User: The target is a PKD domain-containing protein from an unclassified Methanosarcina, possibly just one domain of it: AKFSSNVTSGNAPLTVQFTDLSENAEKWNWDFGDGNISTEQSPVHTYSGAGEYTVTLTVSTLNGTNSTSLTVIALHPVLPVAKFSSNVTSGNAPLTVQFTDLSENAEKWNWDFGDGNISTEQSPVHTYSATGEYIVIFTAANENGQSTKTGHISVNEKNENSVEA

The starting design is an 82-residue minibinder: DEDEEDEEEFFFDFFEYDEELYQMYYDLENYIEILQIILRRMRKLGFSSNSKLFKKLLDNMEILEYEREKVVKILRKRQKKQ

Co-folded model of the target and the binder:
């Protein structure tokens, strides 16, 4: 018996394509090592949980049966959590805001300031020149996924009525 | 603030649970992204903007973000028990 897999490790849930490479096989029995089996020649199987799984293909040929095995490792993905703060959430135009990354497990950062500007700095300073209500979308990412956090900045008119006493 | 919930112990011992938690994480991210698109469009166009609706959508965003964070915390605790 001989077979390959498209991957032997990855984050759970891990979907693996197994490809039979056996010569002269007439029947196939797959034991995926997680309690599941298949009799397809080249099955696709998904490992739902993290673990170390021994995959065994047993083939039947004209000359009898034989088996071979491969190890598949499904990992626990470490997921990012986007978090941030800002020094202010409102003020008069022009308003300069310091954003501070507080994310967990992040390797990349993206800021959409809601005024048409973006940044990929970890903790940017941004100036809003016009009045308005701005939705800030912060994205923190790693190899396993991304996470977003939404904020809100209010930029007001600087013109106030002056009252002389 | 609630640091730990009994629901971790009741709901998360189910053997199919990790797959459901990861699916929930990605579903929440997708739903959050859709809401962000809607909020951004409302601000850009201005025509449908209403402070009540705008605030309701922001509140929903915060709830979804909180639930996603909770899912990640639960996954981390299960990893430590394993």
């Amino acid at each position: 018996a001989k077979f390959s897999s498209n991957v032997t490790s990855g984050n759970a849930p891990l979907t693996v394509q197994f490809t039979d490479l056996s010569e002269n096989a007439e029947k196939w029995n797959w034991d995926f090592g997680d309690g599941n089996i298949s009799t397809e020649q080249s099955p696709v199987h998904t490992y739902s949980g993290a673990g170390e799984y021994t995959v065994t293909l047993t083939v039947s040929t004209l000359n009898g049966t034989n088996s071979t095995s491969l190890t598949v490792i499904a990992l626990h993905p470490v997921l990012p959590v986007a978090k941030f703060s800002s020094n202010v959430t409102s003020g008069n135009a022009p308003l300069t805001v310091q954003f501070t990354d507080l994310s967990e497990n992040a390797e990349k950062w993206n800021w959409d300031f809601g005024d048409g500007n973006i940044s990929t700095e970890q903790s940017p300073v941004h100036t809003y020149s016009a009045t308005g209500e701005y939705i800030v979308i912060f994205t923190a990412a790693n190899e396993n996924g991304q996470s977003t956090k939404t904020g809100h900045i209010s930029v007001n008119e600087k013109n106030e009525n002056s009252v002389e006493a | 603030d609630e640091d730990e919930e009994d629901e971790e112990e009741f709901f998360f011992d189910f053997f199919e649970y990790d797959e459901e938690l990861y699916q929930m994480y990605y579903d929440l991210e997708n739903y959050i992204e859709i809401l962000q698109i809607i909020l951004r469009r409302m601000r850009k166009l201005g025509f449908s903007s209403n402070s009540k609706l705008f605030k309701k959508l922001l509140d929903n965003m915060e709830i979804l973000e909180y639930e996603r964070e909770k899912v990640v915390k639960i996954l981390r605790k299960r990893q430590k028990k394993q």

How does it sit on the target?

Reply: It has two helices joined by a loop, and no reliable placement on the target. All structures here are computed, and every verdict on binding is a prediction from a modeled interface, not a measurement.

User: Does Glu29Ile + Glu65Tyr + Val72Arg in the binder weaken or strengthen binding? The old residues have no defined partners.

Reply: It weakens predicted binding. The variant has no settled pose either, so contacts cannot explain why.

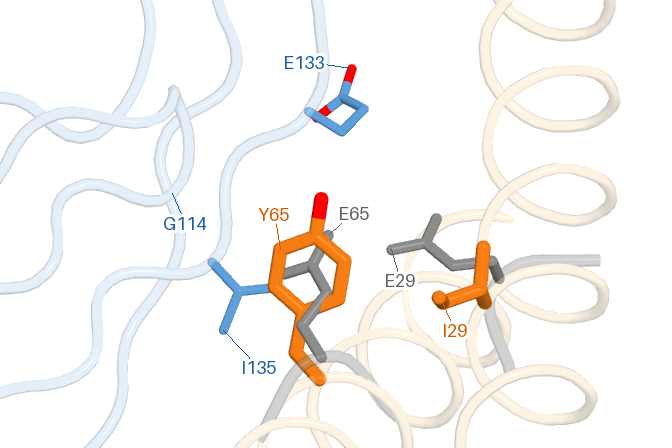
Glu65Tyr and Glu29Ile with target Gly114, Glu133 and Ile135, the old binder overlaid on the new pose; old side chains are gray, new ones orange and target residues blue. Only one of the repeated predictions is pictured each time, with dashes for its possible hydrogen bonds; the discussion ignores those that don't recur across predictions.

User: True or false: Glu29Asp + Arg68Lys, one substitution in each helix, would outperform the start.

Reply: False, they are predicted to tie. Both substitutions preserve charge, and the placement stays uncertain.

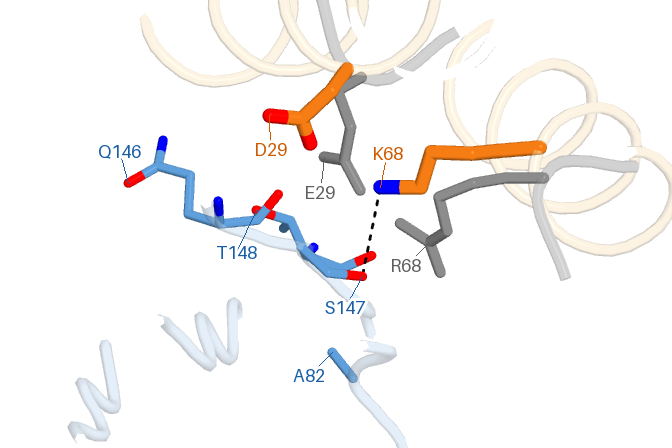
Arg68Lys and Glu29Asp with target Ala82, Gln146, Ser147 and Thr148.

User: Suppose Glu29His + Glu69Ala were present, removing an acid from each helix. Would binding be poorer?

Reply: Yes, it is predicted to be poorer, again without a dependable pose to interpret.

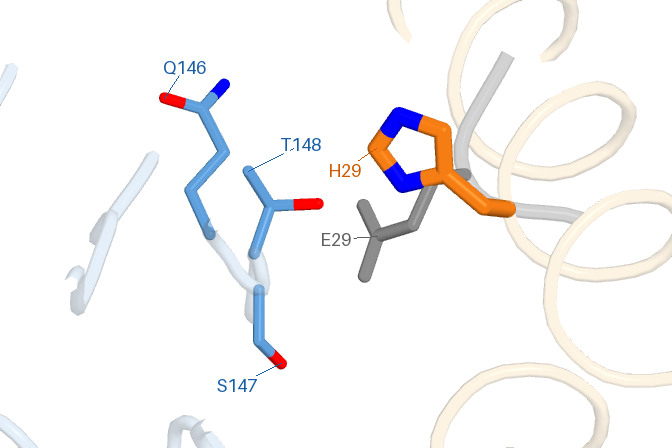
Glu29His with target Gln146, Ser147 and Thr148.

User: Does Glu29Phe + Arg40Gln, both in the first helix, weaken or strengthen binding?

Reply: It weakens it, by prediction. No clear interface forms, and the start remains the working design.

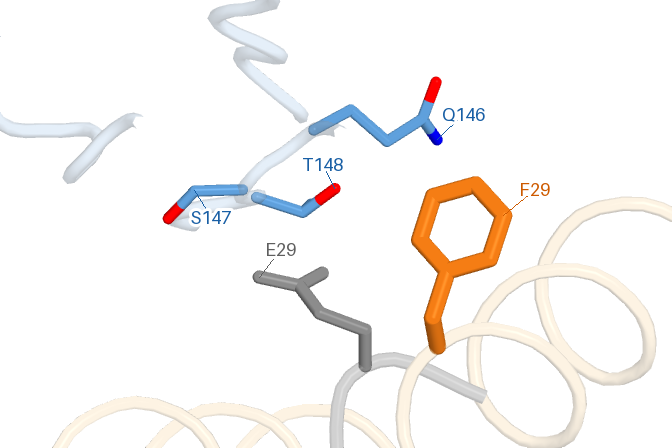
Glu29Phe with target Gln146, Ser147 and Thr148.

User: True or false: Glu33Gln + Arg76Met, neutralizing a charge in each helix, would outperform the start.

Reply: True, by a large predicted margin, and it becomes the working design. The binder now has a defined pose, yet Gln33 only grazes the target's Gln146 and Thr148, and Met76 its Glu104 and Asn105. Such faint contacts explain little. Removing the charges may let the surrounding helix surfaces settle against the target.

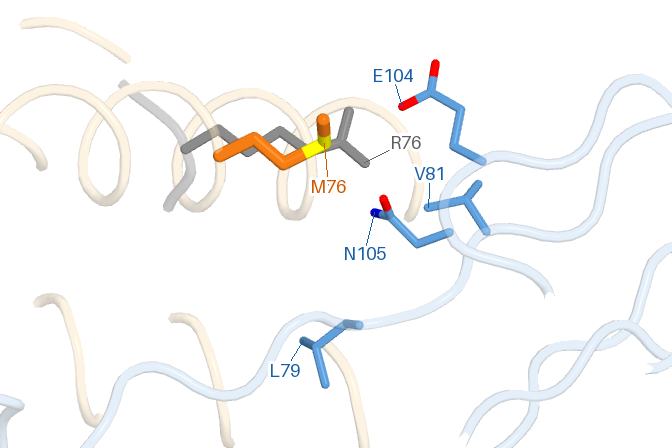
Arg76Met with target Leu79, Val81, Glu104 and Asn105.

User: Suppose Arg40Asn + Ser48Asp were present. Arg40 forms a salt bridge with the target's Asp112, hydrogen-bonds to its Ile135 backbone and lies against its Ile135 and Ile137. Ser48, in the loop, brushes target Glu133. Would binding be poorer?

Reply: Yes, far poorer in the prediction, and the defined pose is lost. Asparagine lacks arginine's reach and charge, while Asp48 could repel the target's Glu133. Either may contribute.

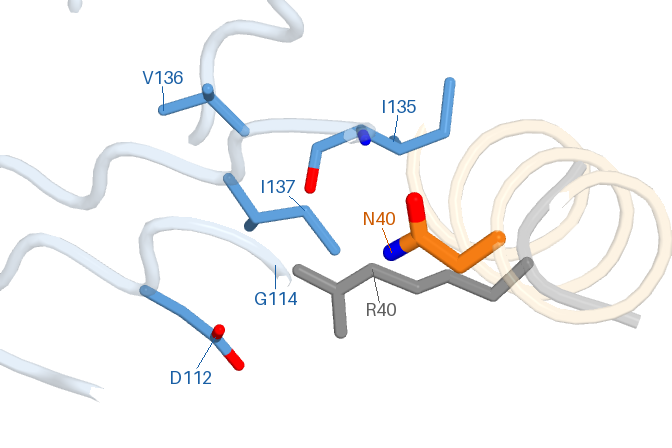
Arg40Asn, overlaid on the earlier pose, with target Asp112, Gly114, Ile135, Val136 and Ile137.

User: Does Arg68Gln + Val72Asn + Gln79Arg weaken or strengthen binding? Along the second helix, Arg68 hydrogen-bonds to target Ser147 and the Thr148 backbone, Val72 rests on target Val81, and Gln79 meets target His76 and the Pro77 backbone.

Reply: It weakens predicted binding. Gln68 only skims target Ser147, Asn72 keeps target Val81 and bonds to the Pro80 backbone, and Arg79 lies along target Leu75, His76 and Val78. The binder's Gln36, Arg40 and Ser49 lose hydrogen bonds, so the binder may have shifted unfavorably.

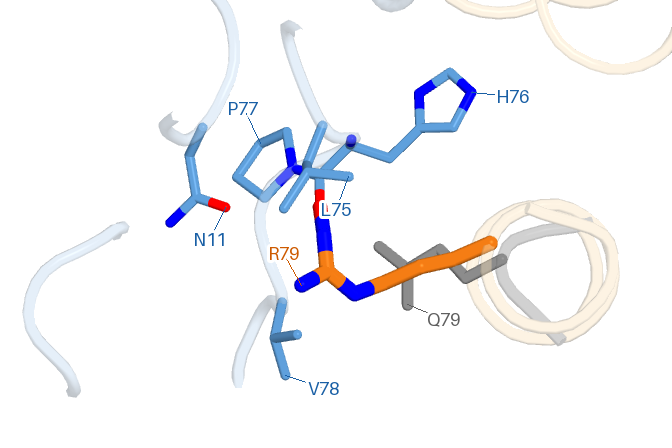
Gln79Arg with target Asn11, Leu75, His76, Pro77 and Val78.

User: True or false: Glu29Asp + Arg68Gln + Arg78Ile would outperform the working design. Glu29 and Arg68 both hydrogen-bond to target Ser147 and the Thr148 backbone; Arg78, in the second helix, has no lasting partner.

Reply: True, it is predicted to bind better, and all three carry forward. Asp29 hydrogen-bonds to target Gln146, Gln68 lightly touches that strand, and Ile78 makes no regular contact. The binder's Tyr25, Tyr26 and Ile32 gain contacts, while Gln36 and Arg40 lose some. Shorter side chains may let the first helix fit this strand more closely, though no substitution is isolated.

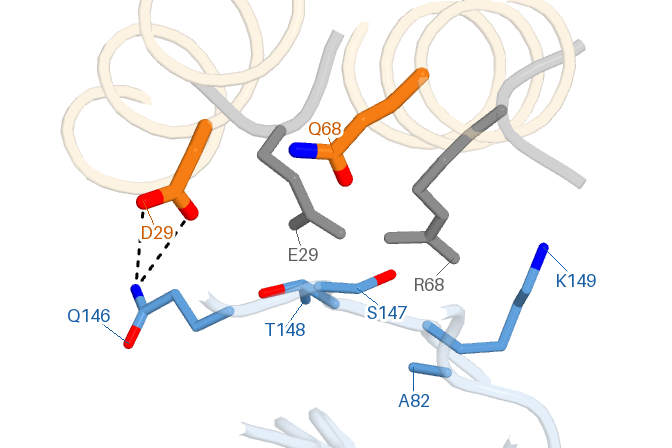
Arg68Gln and Glu29Asp with target Ala82, Gln146, Ser147, Thr148 and Lys149.

User: Suppose Ser49Ala + Gln79Arg were present. Ser49, in the loop, grazes target Glu133, and Gln79 hydrogen-bonds to target His76. Would binding be poorer?

Reply: Yes, the prediction is poorer. Ala49 rests on target Glu133, and Arg79 stays against target His76 without the hydrogen bond. That loss, and the binder's Tyr25 no longer packing on target Gln146, may outweigh a new salt bridge from binder Glu69 to target Lys83.

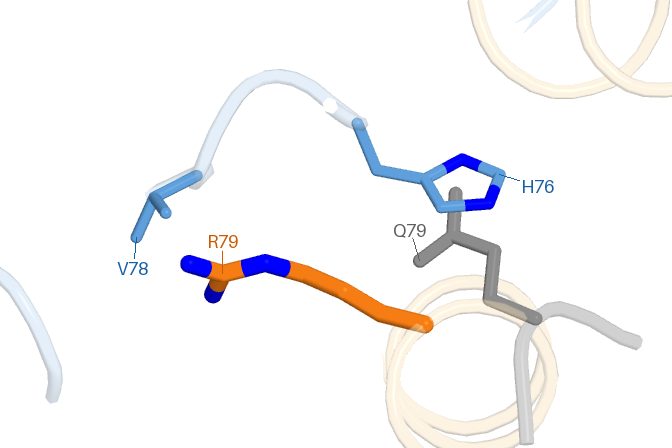
Gln79Arg with target His76 and Val78.

User: Does Phe15Ala + Asp29Ser + Gln68Ser weaken or strengthen binding? Phe15, in the first helix, has no steady partner, Asp29 bonds to target Gln146, and Gln68 brushes that strand.

Reply: It weakens predicted binding. Ala15 stays unengaged, Ser29 hardly reaches target Gln146 and Ser68 loses contact. The binder's Tyr25 and Glu65 also lose hydrogen bonds. The serines are probably too short to hold the strand.

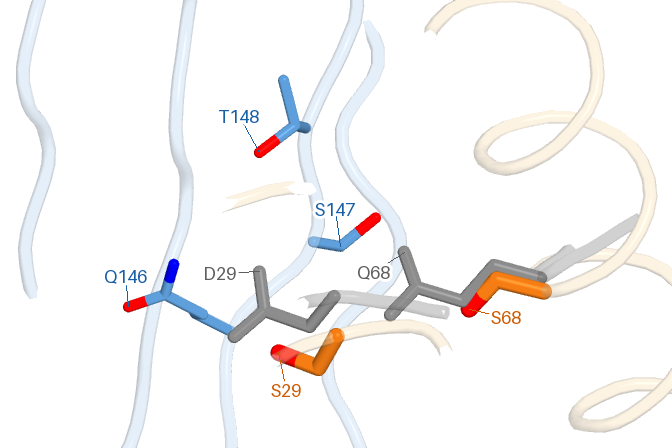
Asp29Ser and Gln68Ser with target Gln146, Ser147 and Thr148.

User: True or false: Leu58Phe + Glu69Gln + Gln82Glu would outperform the working design. In the second helix, Leu58 lies on target Ile135 and Glu69 on target Val81; the terminal Gln82 is free.

Reply: False, a tie is predicted. Phe58 moves to target Thr150, Gln69 keeps target Val81, and Glu82 stays free. Gains at the binder's Arg40 and Ser49 seem to offset losses at Asp29 and Ile32. The working design stands.

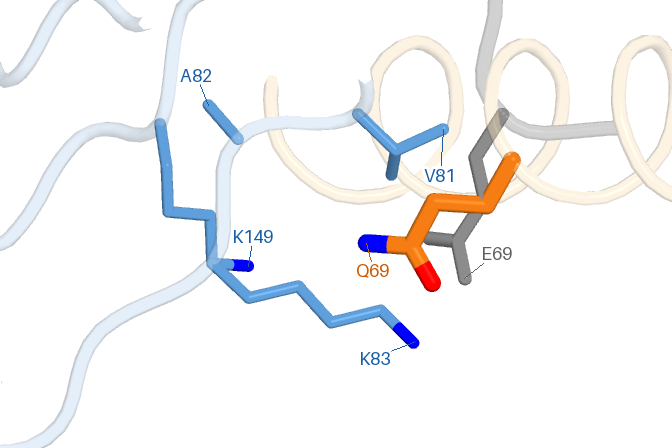
Glu69Gln with target Val81, Ala82, Lys83 and Lys149.

User: Suppose Gln36Asn + Arg40Asn were present. In the first helix, Gln36 lies against target Ile137, and Arg40 pairs with target Asp112. Would binding be poorer?

Reply: Yes, poorer by prediction. Asn36 keeps target Ile137, but Asn40 scarcely reaches target Asp112. Both variants with Arg40Asn fall behind, which suggests the salt bridge matters, although neither tests it alone.

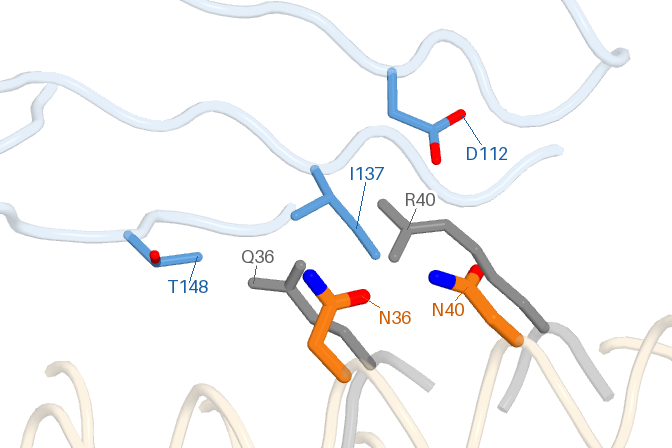
Gln36Asn and Arg40Asn with target Asp112, Ile137 and Thr148.

User: Does Tyr25Ala + Gln36Ile weaken or strengthen binding? Tyr25, in the first helix, covers target Leu79 and Gln146 and bonds to the Pro80 and Gln146 backbones. Gln36 touches target Ile137.

Reply: Neither; predicted binding is steady, and the working design stays. Ala25 only grazes target Leu79, while Ile36 sits on target Ile137. A better hydrophobic match may compensate for the lost ring, or Tyr25 may matter less than its contacts suggest.

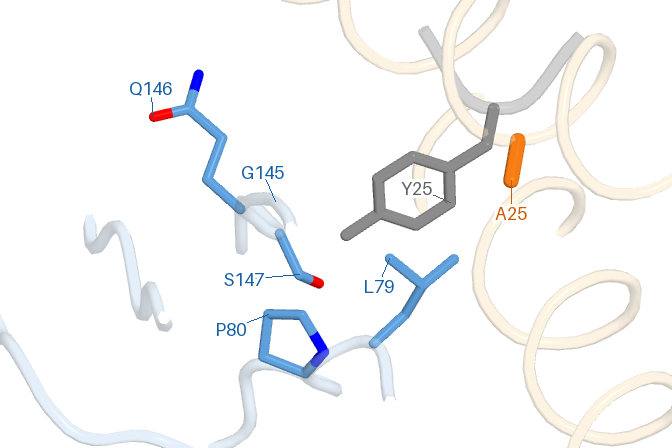
Tyr25Ala with target Leu79, Pro80, Gly145, Gln146 and Ser147.

User: True or false: Tyr22Trp + Glu62Lys would outperform the working design. Tyr22, in the first helix, lies on target Pro77 and Leu79 and bonds to the Pro77 backbone. Glu62, in the second, skims target Thr150.

Reply: False, it is predicted to do far worse, with no reliable pose. Tryptophan is bulkier and lacks the hydroxyl, so it may not suit this target loop, but the charge reversal could also be responsible.

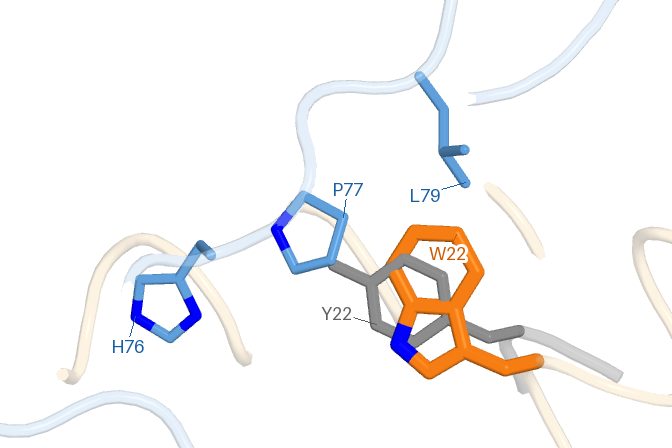
Tyr22Trp, overlaid on the earlier pose, with target His76, Pro77 and Leu79.

User: Suppose Asp29Val + Leu58Lys were present. Asp29 bonds to target Gln146, and Leu58 rests on target Ile135. Would binding be poorer?

Reply: Yes, far poorer in the model. Val29 still touches target Gln146 but its side chain cannot hydrogen-bond, and Lys58 brings a charge to the hydrophobic target Ile135. Both are plausible costs. The binder's Tyr25 and Glu69 also lose contacts, despite gains around target His76.

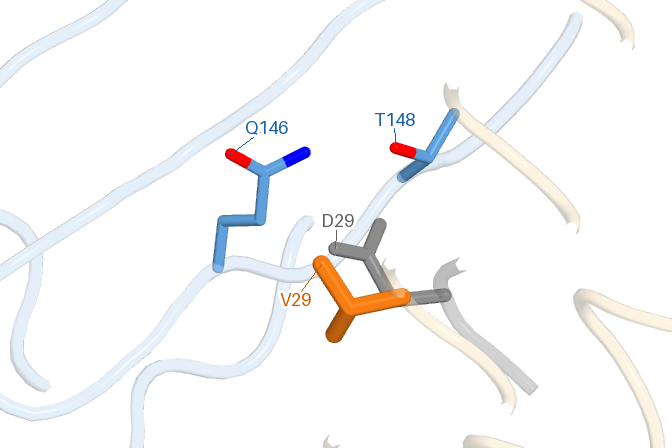
Asp29Val with target Gln146 and Thr148.

User: Does Gln36Ile + Phe54Met weaken or strengthen binding? Gln36 touches target Ile137, and Phe54, in the second helix, touches target Ile135.

Reply: It strengthens predicted binding and becomes the working design. Ile36 and Met54 keep those partners, and binder Glu69 gains a salt bridge with target Lys83. Branched isoleucine and flexible methionine probably fit this hydrophobic patch better. That agrees with Ile36 offsetting Tyr25Ala earlier, but the credit cannot be divided.

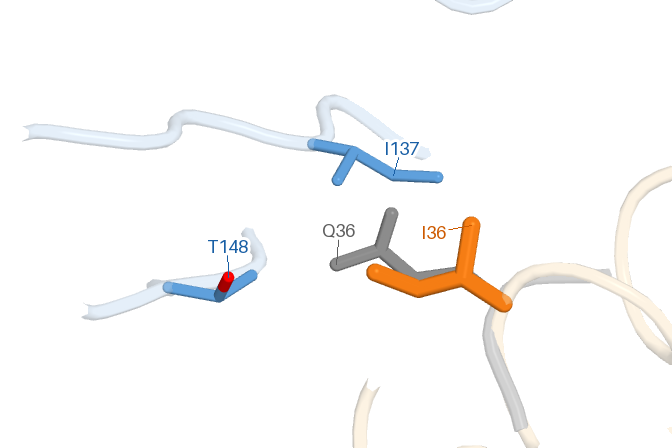
Gln36Ile with target Ile137 and Thr148.

User: True or false: Tyr25Phe + Ser49Ala + Gln79Arg would outperform the working design. Tyr25 contacts target Leu79, Pro80 and Gln146. Ser49 bonds to the target's Glu133 backbone and touches its Ile135, and Gln79 bonds to target His76.

Reply: False, they are predicted to tie, so it is not kept. Phe25 retains only target Leu79, Ala49 keeps its packing without the bond, and Arg79 bonds to the target's His76 backbone. Tyr25's hydrogen bonds again look dispensable, though the contacts do not fully explain the tie.

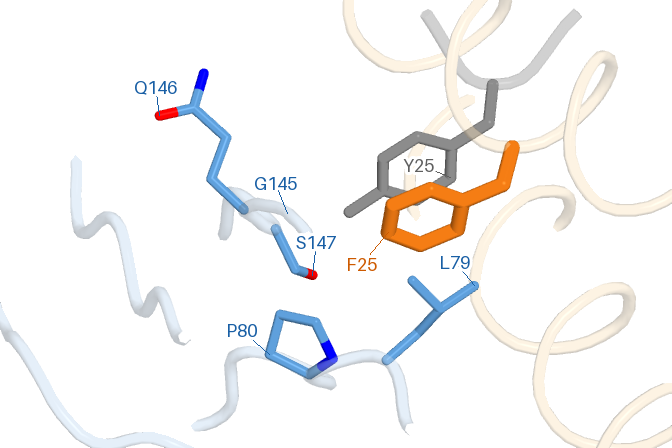
Tyr25Phe with target Leu79, Pro80, Gly145, Gln146 and Ser147.

User: Which design comes out best?

Reply: The one with Glu29Asp + Glu33Gln + Gln36Ile + Phe54Met + Arg68Gln + Arg76Met + Arg78Ile. It has a confidently modeled interface and is predicted to bind far better than the start: DEDEEDEEEFFFDFFEYDEELYQMYYDLDNYIQILIIILRRMRKLGFSSNSKLMKKLLDNMEILEYEQEKVVKILMKIQKKQ

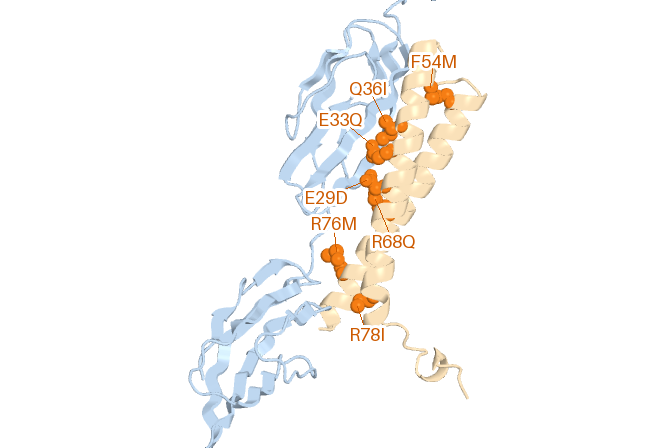
The final complex, with the target pale blue, the binder pale orange and side chains that differ from the start as orange spheres.

User: What does this target want from a binder?

Reply: The predictions favor hydrophobic cover for the target's Ile135 and Ile137, supplied by binder Ile36, Leu39, Met54 and Leu58. Beside that patch, they favor long, positive side chains, Arg40 and Arg43, pairing with target Asp112.

Along the target strand from Gln146 to Thr150, they favor hydrogen-bonding partners of suitable length: binder Asp29, Gln68 and Glu65. Binder Glu69 pairs with target Lys83, and Val72 rests on target Val81. The target loop from His76 to Pro80 takes binder Tyr22, Tyr25, Tyr26 and Gln79, with Tyr25 apparently replaceable. At the interface's fringe, neutral Gln33 and Met76 together bring the largest predicted gain.

The predictions argue against asparagine at binder position 40, serine or hydrophobic residues at 29, lysine at 58, and Tyr22Trp together with Glu62Lys. Arginine at 79 never appears in an improved variant. Since every variant combines substitutions, these preferences for single positions remain inferences.